Mutants of an antibody Fv against a DUF3572 protein

The target is a DUF3572 domain-containing protein from Methylobacterium: MKRKSQSFTRGKAPRGGIPGRAEAEALAGAVFGFVTGDPARLMRFMDHAGLSPASLREAAESPDLLVGLLDHVVSDEELLLACAEAIGEAPERITLAWRRLGPPEPESFGA

The starting Fv, numbered sequentially along each chain, is: VH: QVQLVQSGAEVKKPGASVKVSCKAFGYTFTKGMIHWVRQAPGQGLEWVGWIEIKYNVANYAQKFQGRVTMTRDTSISTAYMELSRLRSDDTAVYYCARSPVFLFYFDIWGQGTMVTVSS VL: DIQMTQSPSSVSASVGDRVTIACRASESIDDFLNWYQQRPGKAPQLLIYAASTLQSGVPSRFSGSGSGTDFTLTINSLQPEDFATYYCQQGLFSLTTFGGGTKLEIK

Modelled complex:
């Protein structure tokens, strides 16, 4: 047993374990809403990503900004915990959703 | 000639579901979002939700949570909105509109689909 | 949720008049405020984005201004085709909201 699937919960046990693609999509939608639904959180993301109103307009047609927003959340522990609490999910499931939606790696799946 | 073309008008009974389609032409469908906006007769515009097309990520206005589902089929460049458990106050014209992923300005709108809910 | 308050709800004006429509956000939205024109029986059309930038093809008699919470659409020298309903909309946040609309009627 190389990995403990239950050791990362901080209050509530993760539901459904590792999210599949459909669950990762739903979690990403909730996380997107958490950040972009609050002016201060969104402005922090733009600042972190080096985006201005002008550069955001040019970049805004790129769907990779959605993955970049998820990366921002999973990389900031305080933000991740706040997001997990707000949407009612284990923080580990948000991190796994980010990995599912990022570039696929052959070794990242159990076959 | 960028455009969004919607399915035709629907008449439904209370309790039924409706699924409206929105086909995109003239741009890369996987770049951006499709929003759904409705307008009851004589009323203003009400945002329903968005779907980001590449990653199939959606978010809905609180009022519609649990009753609306937004999906898409990238092979035919078509977005869908399904609204369930219809009631008479769901009677409205439903528009689809395109936006960038982050900046929610709606530069292209579909022609609208009238959904009438009556017994 | 960010509420968008639009005033007036209606205005009567004559061809050639100057009209000003106001929109107020309940929280700062920087310059991410958009304006739409809707003619009767038609879909809305984007008029102005980023508070003051005219969409391609929009006549220069339309102008937008403001930032933060207070925004204004101005129409100089009204033309017959400008009699329509105008909506503001905050476009920065995932829970985008529209103002209640301003109906511009011919006097």
């Amino acid at each position: 047993m190389k990995r403990k699937s239950q050791s990362f919960t901080r209050g509530k046990a993760p539901r459904g374990g590792i999210p599949g693609r459909a669950e990762a999509e739903a979690l990403a939608g909730a996380v997107f809403g958490f950040v972009t639904g609050d002016p201060a959180r969104l402005m922090r993301f733009m600042d972190h990503a080096g985006l201005s109103p002008a550069s955001l307009r040019e970049a805004a047609e790129s769907p990779d900004l959605l993955v970049g927003l998820l990366d921002h959340v999973v990389s900031d522990e305080e933000l991740l915990l706040a997001c997990a609490e707000a949407i009612g999910e284990a923080p580990e499931r948000i991190t796994l959703a980010w990995r599912r939606l990022g570039p696929p790696e052959p070794e990242s799946f159990g076959a | 000639q960028v455009q969004l073309v919607q399915s035709g008008a629907e008449v439904k009974k209370p309790g039924a579901s409706v699924k409206v389609s929105c086909k995109a032409f003239g741009y890369t469908f996987t770049k951006g979002m499709i929003h759904w906006v409705r307008q009851a007769p004589g009323q203003g515009l009400e945002w329903v939700g968005w779907i980001e097309i590449k990653y199939n990520v959606a978010n809905y206005a609180q009022k519609f949570q649990g009753r609306v589902t937004m999906t898409r089929d990238t092979s035919i460049s078509t977005a869908y909105m399904e609204l369930s458990r219809l009631r008479s106050d769901d009677t409205a014209v439903y528009y689809c509109a395109r936006s960038p992923v982050f900046l929610f300005y709606f530069d292209i709108w579909g022609q609208g689909t009238m959904v009438t809910v009556s017994s | 949720d960010i509420q968008m308050t639009q005033s007036p709800s209606s205005v009567s004006a004559s061809v050639g008049d100057r009209v000003t429509i106001a929109c107020r956000a309940s929280e700062s939205i920087d310059d991410f405020l958009n304006w739409y024109q809707q003619r009767p029986g038609k879909a809305p059309q984007l008029l102005i984005y980023a508070a003051s930038t005219l969409q391609s093809g929009v006549p220069s008699r339309f102008s937008g201004s403001g930032s933060g919470t207070d925004f204004t659409l101005t129409i100089n020298s009204l033309q017959p085709e400008d009699f329509a309903t105008y909506y503001c909309q905050q476009g920065l946040f995932s829970l985008t909201t529209f103002g209640g609309g301003t109906k511009l009627e011919i006097k």

All structures here are predicted, and every verdict on binding is computed from their interfaces rather than measured.

The first mutant, heavy P100E in CDR-H3, comes out behind the starting design in the prediction. The proline rests against target Ala60 and Glu61, whereas the mutant cannot be placed with confidence. Repulsion from Glu61 or a floppier loop could be responsible, but there are no reliable contacts to judge by.

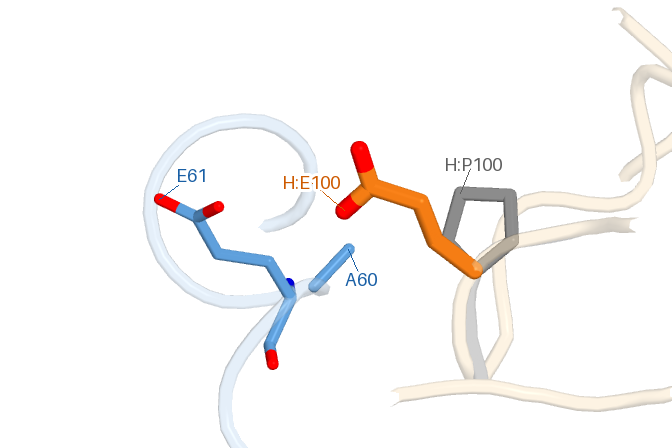
Heavy P100E beside target Ala60 and Glu61, with the old side chain gray, the new one orange and target residues blue. Throughout, dashed lines are the polar contacts of just the one model drawn; the text counts only contacts that most of the models share.

Heavy Y105W, also in CDR-H3, leaves predicted binding about where it was. The tyrosine has no consistent partner on the target. The larger tryptophan reaches target Arg57, and heavy Phe104 meets target Phe32, but this added contact brings no clear benefit, so the starting design remains the running best.

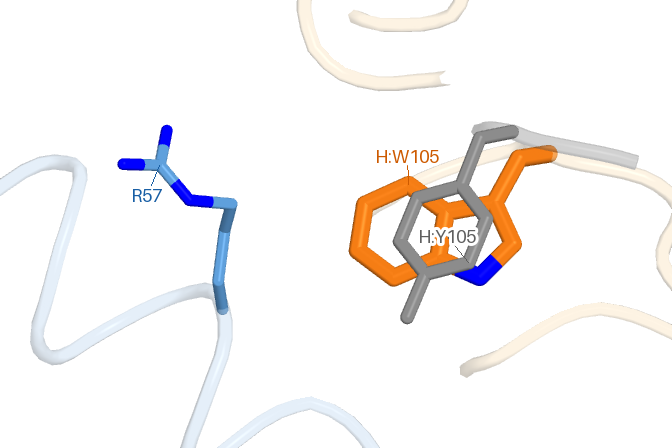
Heavy Y105W with target Arg57.

In CDR-L3, light F93W is expected to reduce affinity. Phenylalanine lies against target Thr36, Pro39 and Leu42; tryptophan keeps Pro39 but exchanges the others for Gly37. Across the interface, heavy Lys54 loses its salt bridge to target Asp64. The bulkier ring may be awkward to accommodate here.

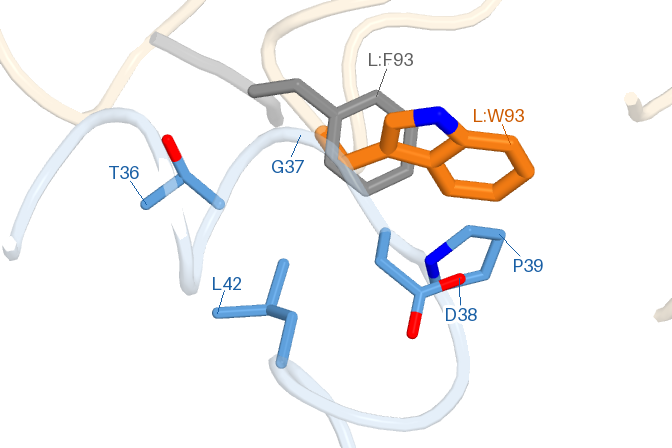
Light F93W near target Thr36, Gly37, Pro39 and Leu42.

Heavy G32R, in CDR-H1, comes out level with the running best. The glycine only grazes target Glu61, while arginine forms a salt bridge with it. However, heavy Pro100 loses its contact with that glutamate and heavy Met33 leaves target Phe32, so lost packing may cancel the new ion pair.

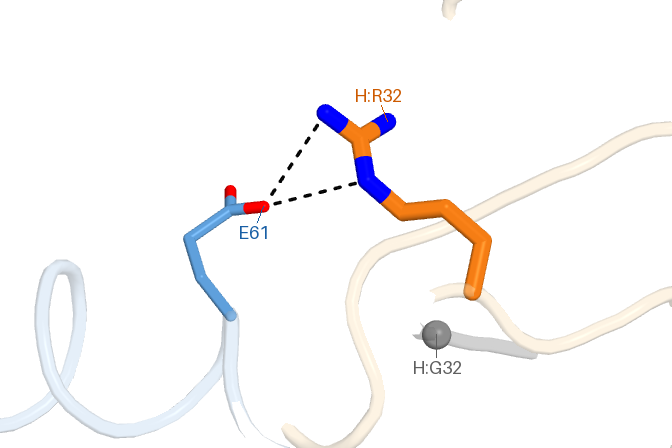
Heavy G32R with target Glu61.

Light F93T is predicted to boost binding greatly and becomes the running best. Threonine touches target Gly37 and Pro39, giving up the ring's contacts with Thr36 and Leu42, and the Fv shifts. Heavy Trp50, Tyr55 and Val57 gain target Gly33, Glu25 and Gly29, respectively, while heavy Lys54 leaves target Pro63 and Asp64. The tryptophan mutant shows these same heavy-chain changes, so they cannot alone explain the gain. More likely, a small side chain lets CDR-L3 settle comfortably against the turn between two target helices.

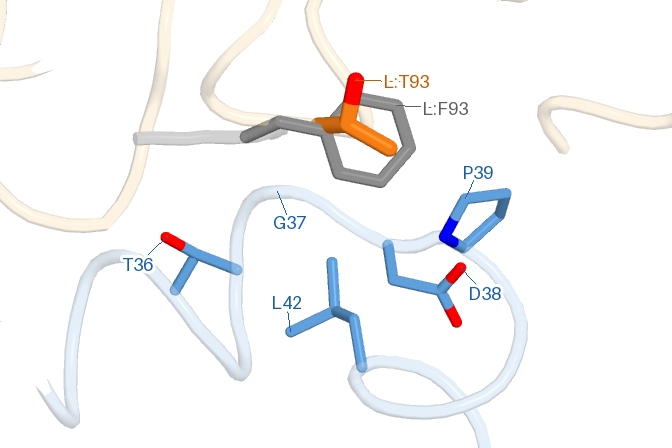
Light F93T alongside target Thr36, Gly37, Pro39 and Leu42.

With light Thr93 carried forward, light L95D falls behind in the prediction. This CDR-L3 leucine covers target Gly37, which aspartate hardly reaches. The pose moves, and heavy Trp50 comes away from target Gly33. A glycine exposes the backbone and offers no countercharge, so it probably suits a nonpolar neighbor better than a short carboxylate.

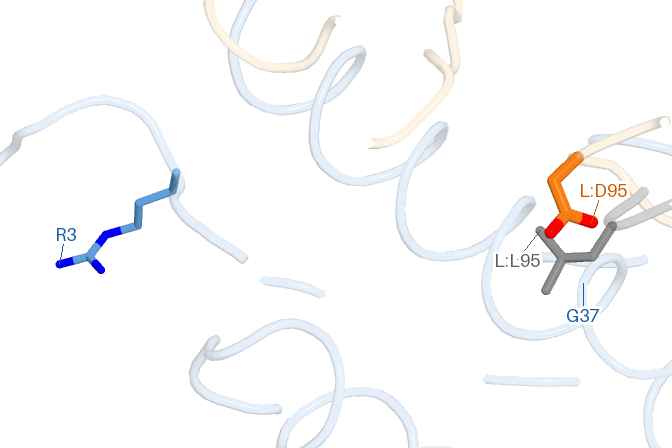
Light L95D with target Arg3 and Gly37.

Next door, light S94L is expected to reduce affinity sharply. Serine hydrogen-bonds to target Thr36 and to the backbone of Gly37, in addition to a main-chain bond with Thr36. Leucine retains the main-chain bond and leans on target Gly33 and Thr36, but has no hydroxyl for the others. Nonpolar contact appears to be a poor substitute for them.

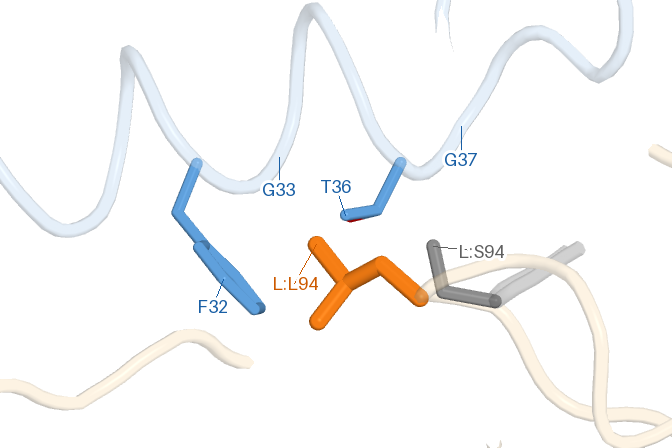
Light S94L among target Phe32, Gly33, Thr36 and Gly37.

Light T93Y is predicted to diminish binding. Where threonine sits against target Gly37 and Pro39, tyrosine contacts Asp38, Pro39 and Leu42. Light Ile2 also loses target Pro39, and heavy Phe104 loses target Thr36. Every aromatic residue tried at this position ranks below threonine, which supports the idea that bulk interferes with seating the loop.

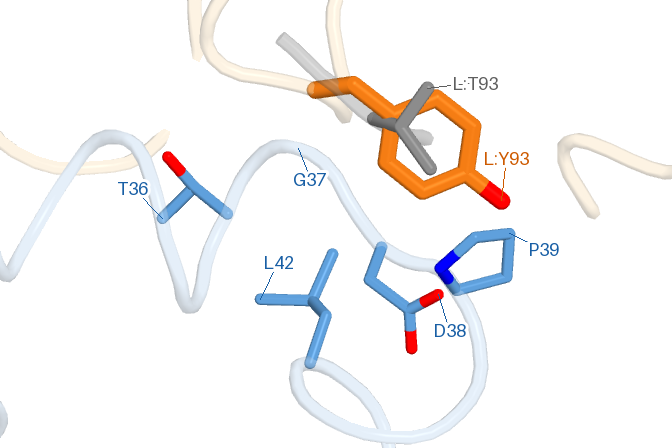
Light T93Y near target Gly37, Asp38, Pro39 and Leu42.

The prediction puts light L92Y, another CDR-L3 mutation, far behind the running best. Leucine meets a hydrophobic patch formed by target Leu42 and Met43. Tyrosine keeps Leu42 but trades Met43 for Pro39, to whose backbone it hydrogen-bonds, while heavy Phe104 and Trp50 lose target Phe32 and Gly33, respectively. Accommodating the polar ring seems to cost more in packing than the bond returns.

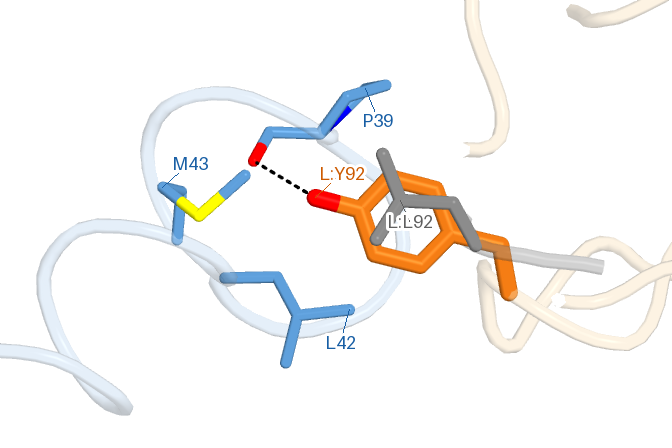
Light L92Y with target Pro39, Leu42 and Met43.

Reduced affinity is expected for light F32Y in CDR-L1. Phenylalanine touches target Pro53 and Leu56, but tyrosine holds only Pro53. The Fv repositions, and CDR-H3 gains target Phe45 and Pro53 while heavy Leu103 slips off target Ala60. Since the only addition is a hydroxyl, this nonpolar spot probably has little room or use for one.

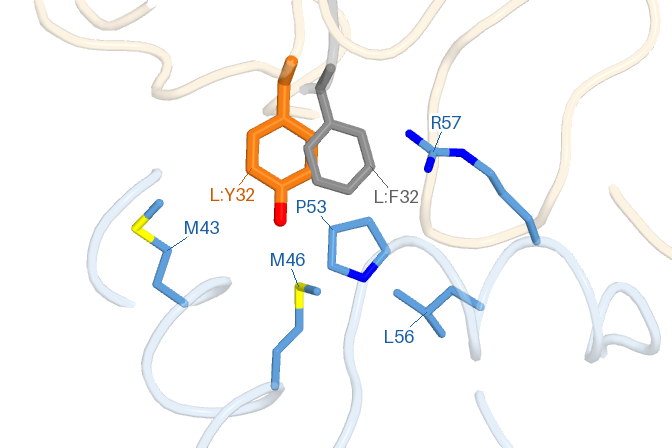
Light F32Y beside target Pro53, Leu56 and their neighbors.

Back in CDR-L3, light S94T is predicted to diminish binding severely. Threonine preserves serine's hydrogen bonds with target Thr36 and adds contact with target Phe32, but the bond to the Gly37 backbone disappears and the pose shifts. Leucine loses that same bond, suggesting that the site needs a hydroxyl on a side chain small enough to reach both partners.

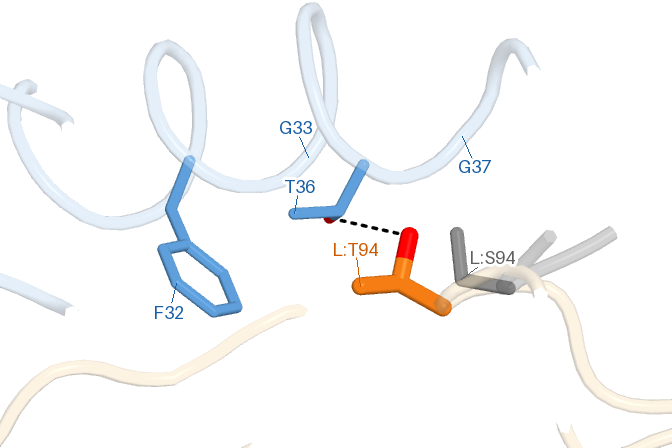
Light S94T among target Phe32, Gly33, Thr36 and Gly37.

Heavy V57Y, in CDR-H2, makes no appreciable difference to expected affinity and is not kept. Valine contacts target Ala26 and Gly29; tyrosine spreads over Glu25, Ala28, Gly29, Leu66, Leu70 and Leu101. Heavy Tyr55 meanwhile loses target Glu25 and Leu66, so the new ring may partly be taking over surface that its neighbor already covered.

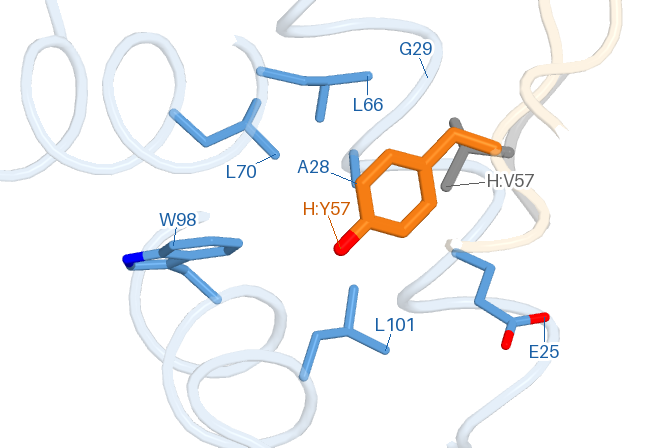
Heavy V57Y, with the old binder laid onto the new pose, near target Glu25, Ala28, Gly29, Leu66, Leu70 and Leu101.

At the same position, heavy V57H comes out ahead in the prediction and is the new running best. Histidine keeps target Gly29 and exchanges Ala26 for Ala30, with no contacts changing elsewhere. These small residues leave a flat face on the helix. The imidazole plausibly covers it better than valine does, without displacing neighbors as tyrosine does.

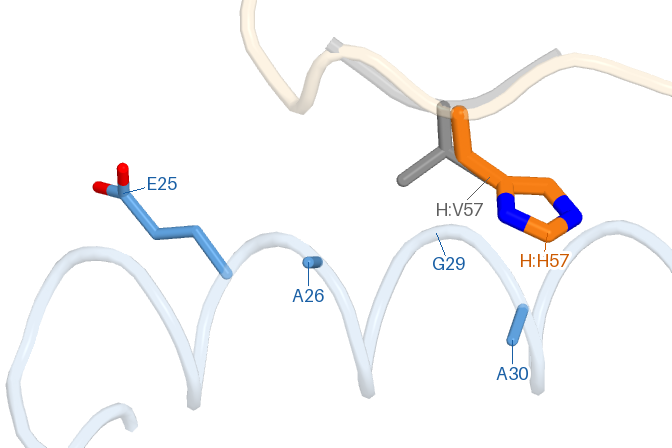
Heavy V57H against target Glu25, Ala26, Gly29 and Ala30.

Predicted binding is essentially unchanged by light L92F, so leucine stays. Phenylalanine maintains the contacts with target Leu42 and Met43 and adds Pro39, although heavy Phe104 loses target Thr36. A ring evidently fits, which points to the hydroxyl as tyrosine's problem, with the caveat that the two mutants also differ at heavy position 57.

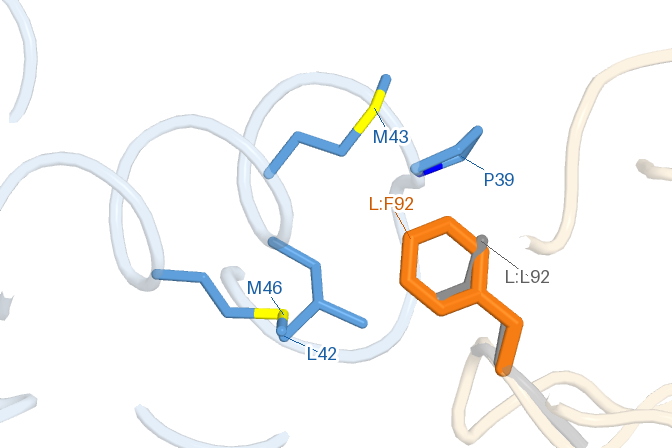
Light L92F with target Pro39, Leu42, Met43 and Met46.

For heavy F102T in CDR-H3, the prediction is a large reduction in affinity. The phenylalanine sits in a mostly hydrophobic pocket lined by target Phe32, Thr36, Leu56, Leu65, Leu66 and Leu69. Threonine reaches only Leu56 and Leu65, and heavy Leu103 lets go of target Ala60. A short polar side chain presumably leaves much of the pocket empty.

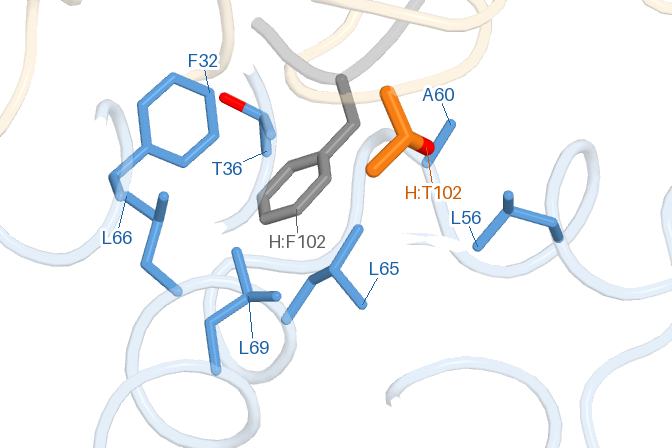
Heavy F102T amid target Phe32, Thr36, Leu56, Ala60, Leu65, Leu66 and Leu69.

Heavy E52L, in CDR-H2, is expected to enhance affinity and is carried forward. In the running best, the glutamate makes no stable contact with the target. Leucine settles against target Phe32, and heavy Tyr55 picks up target Ala28. The likely benefit is that an idle charge beside a hydrophobic surface gives way to a side chain that can pack there.

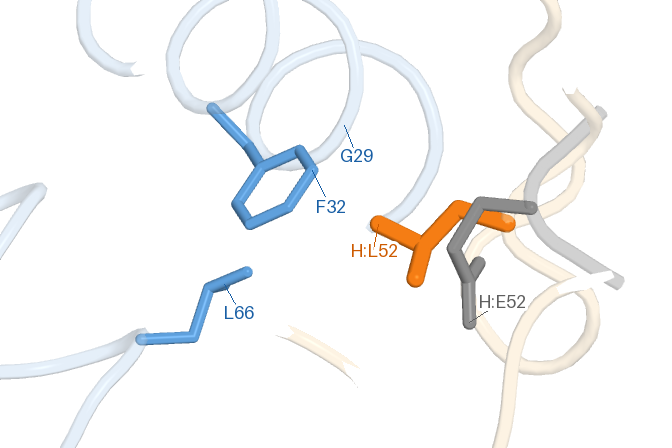
Heavy E52L near target Gly29, Phe32 and Leu66.

The best design overall combines light F93T, heavy V57H and heavy E52L. It comes out far ahead of the start in the prediction, with a confidently modelled interface, and its sequence is: VH: QVQLVQSGAEVKKPGASVKVSCKAFGYTFTKGMIHWVRQAPGQGLEWVGWILIKYNHANYAQKFQGRVTMTRDTSISTAYMELSRLRSDDTAVYYCARSPVFLFYFDIWGQGTMVTVSS VL: DIQMTQSPSSVSASVGDRVTIACRASESIDDFLNWYQQRPGKAPQLLIYAASTLQSGVPSRFSGSGSGTDFTLTINSLQPEDFATYYCQQGLTSLTTFGGGTKLEIK

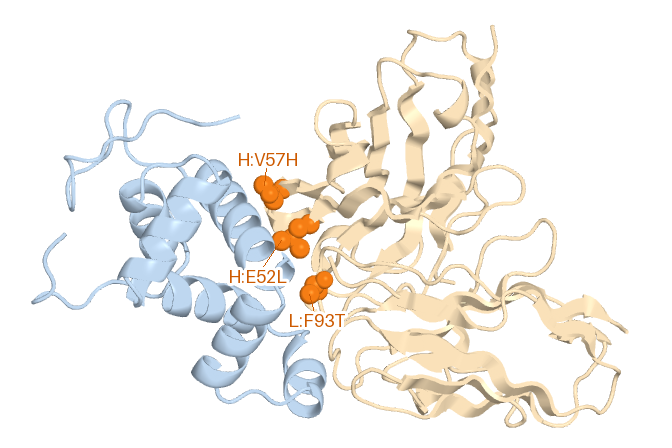
The final complex, with the target pale blue, the binder pale orange and side chains that differ from the start as orange spheres.

Against this target, the predictions favor a hydrophobic center with closely fitted edges. Heavy Phe102 supplies a large nonpolar ring for the pocket between the helices, flanked by heavy Leu103 and Phe104. Target Phe32 is the hub of the heavy-chain contacts, and leucine is preferred to glutamate beside it at heavy position 52. At heavy position 57, histidine best suits the flat surface at target Gly29 and Ala30.

On the light chain, the predictions favor a small threonine at 93 and a serine at 94 that can hydrogen-bond to both target Thr36 and Gly37. Around these belong nonpolar side chains: leucine or phenylalanine at light 92, leucine at light 95 and phenylalanine at light 32. They argue against aromatics at light 93, larger residues at light 94, tyrosine at light 32 or 92, and acids in place of light Leu95 or heavy Pro100. An extra salt bridge or a broader patch of contact offers little predicted benefit when existing packing is lost in exchange.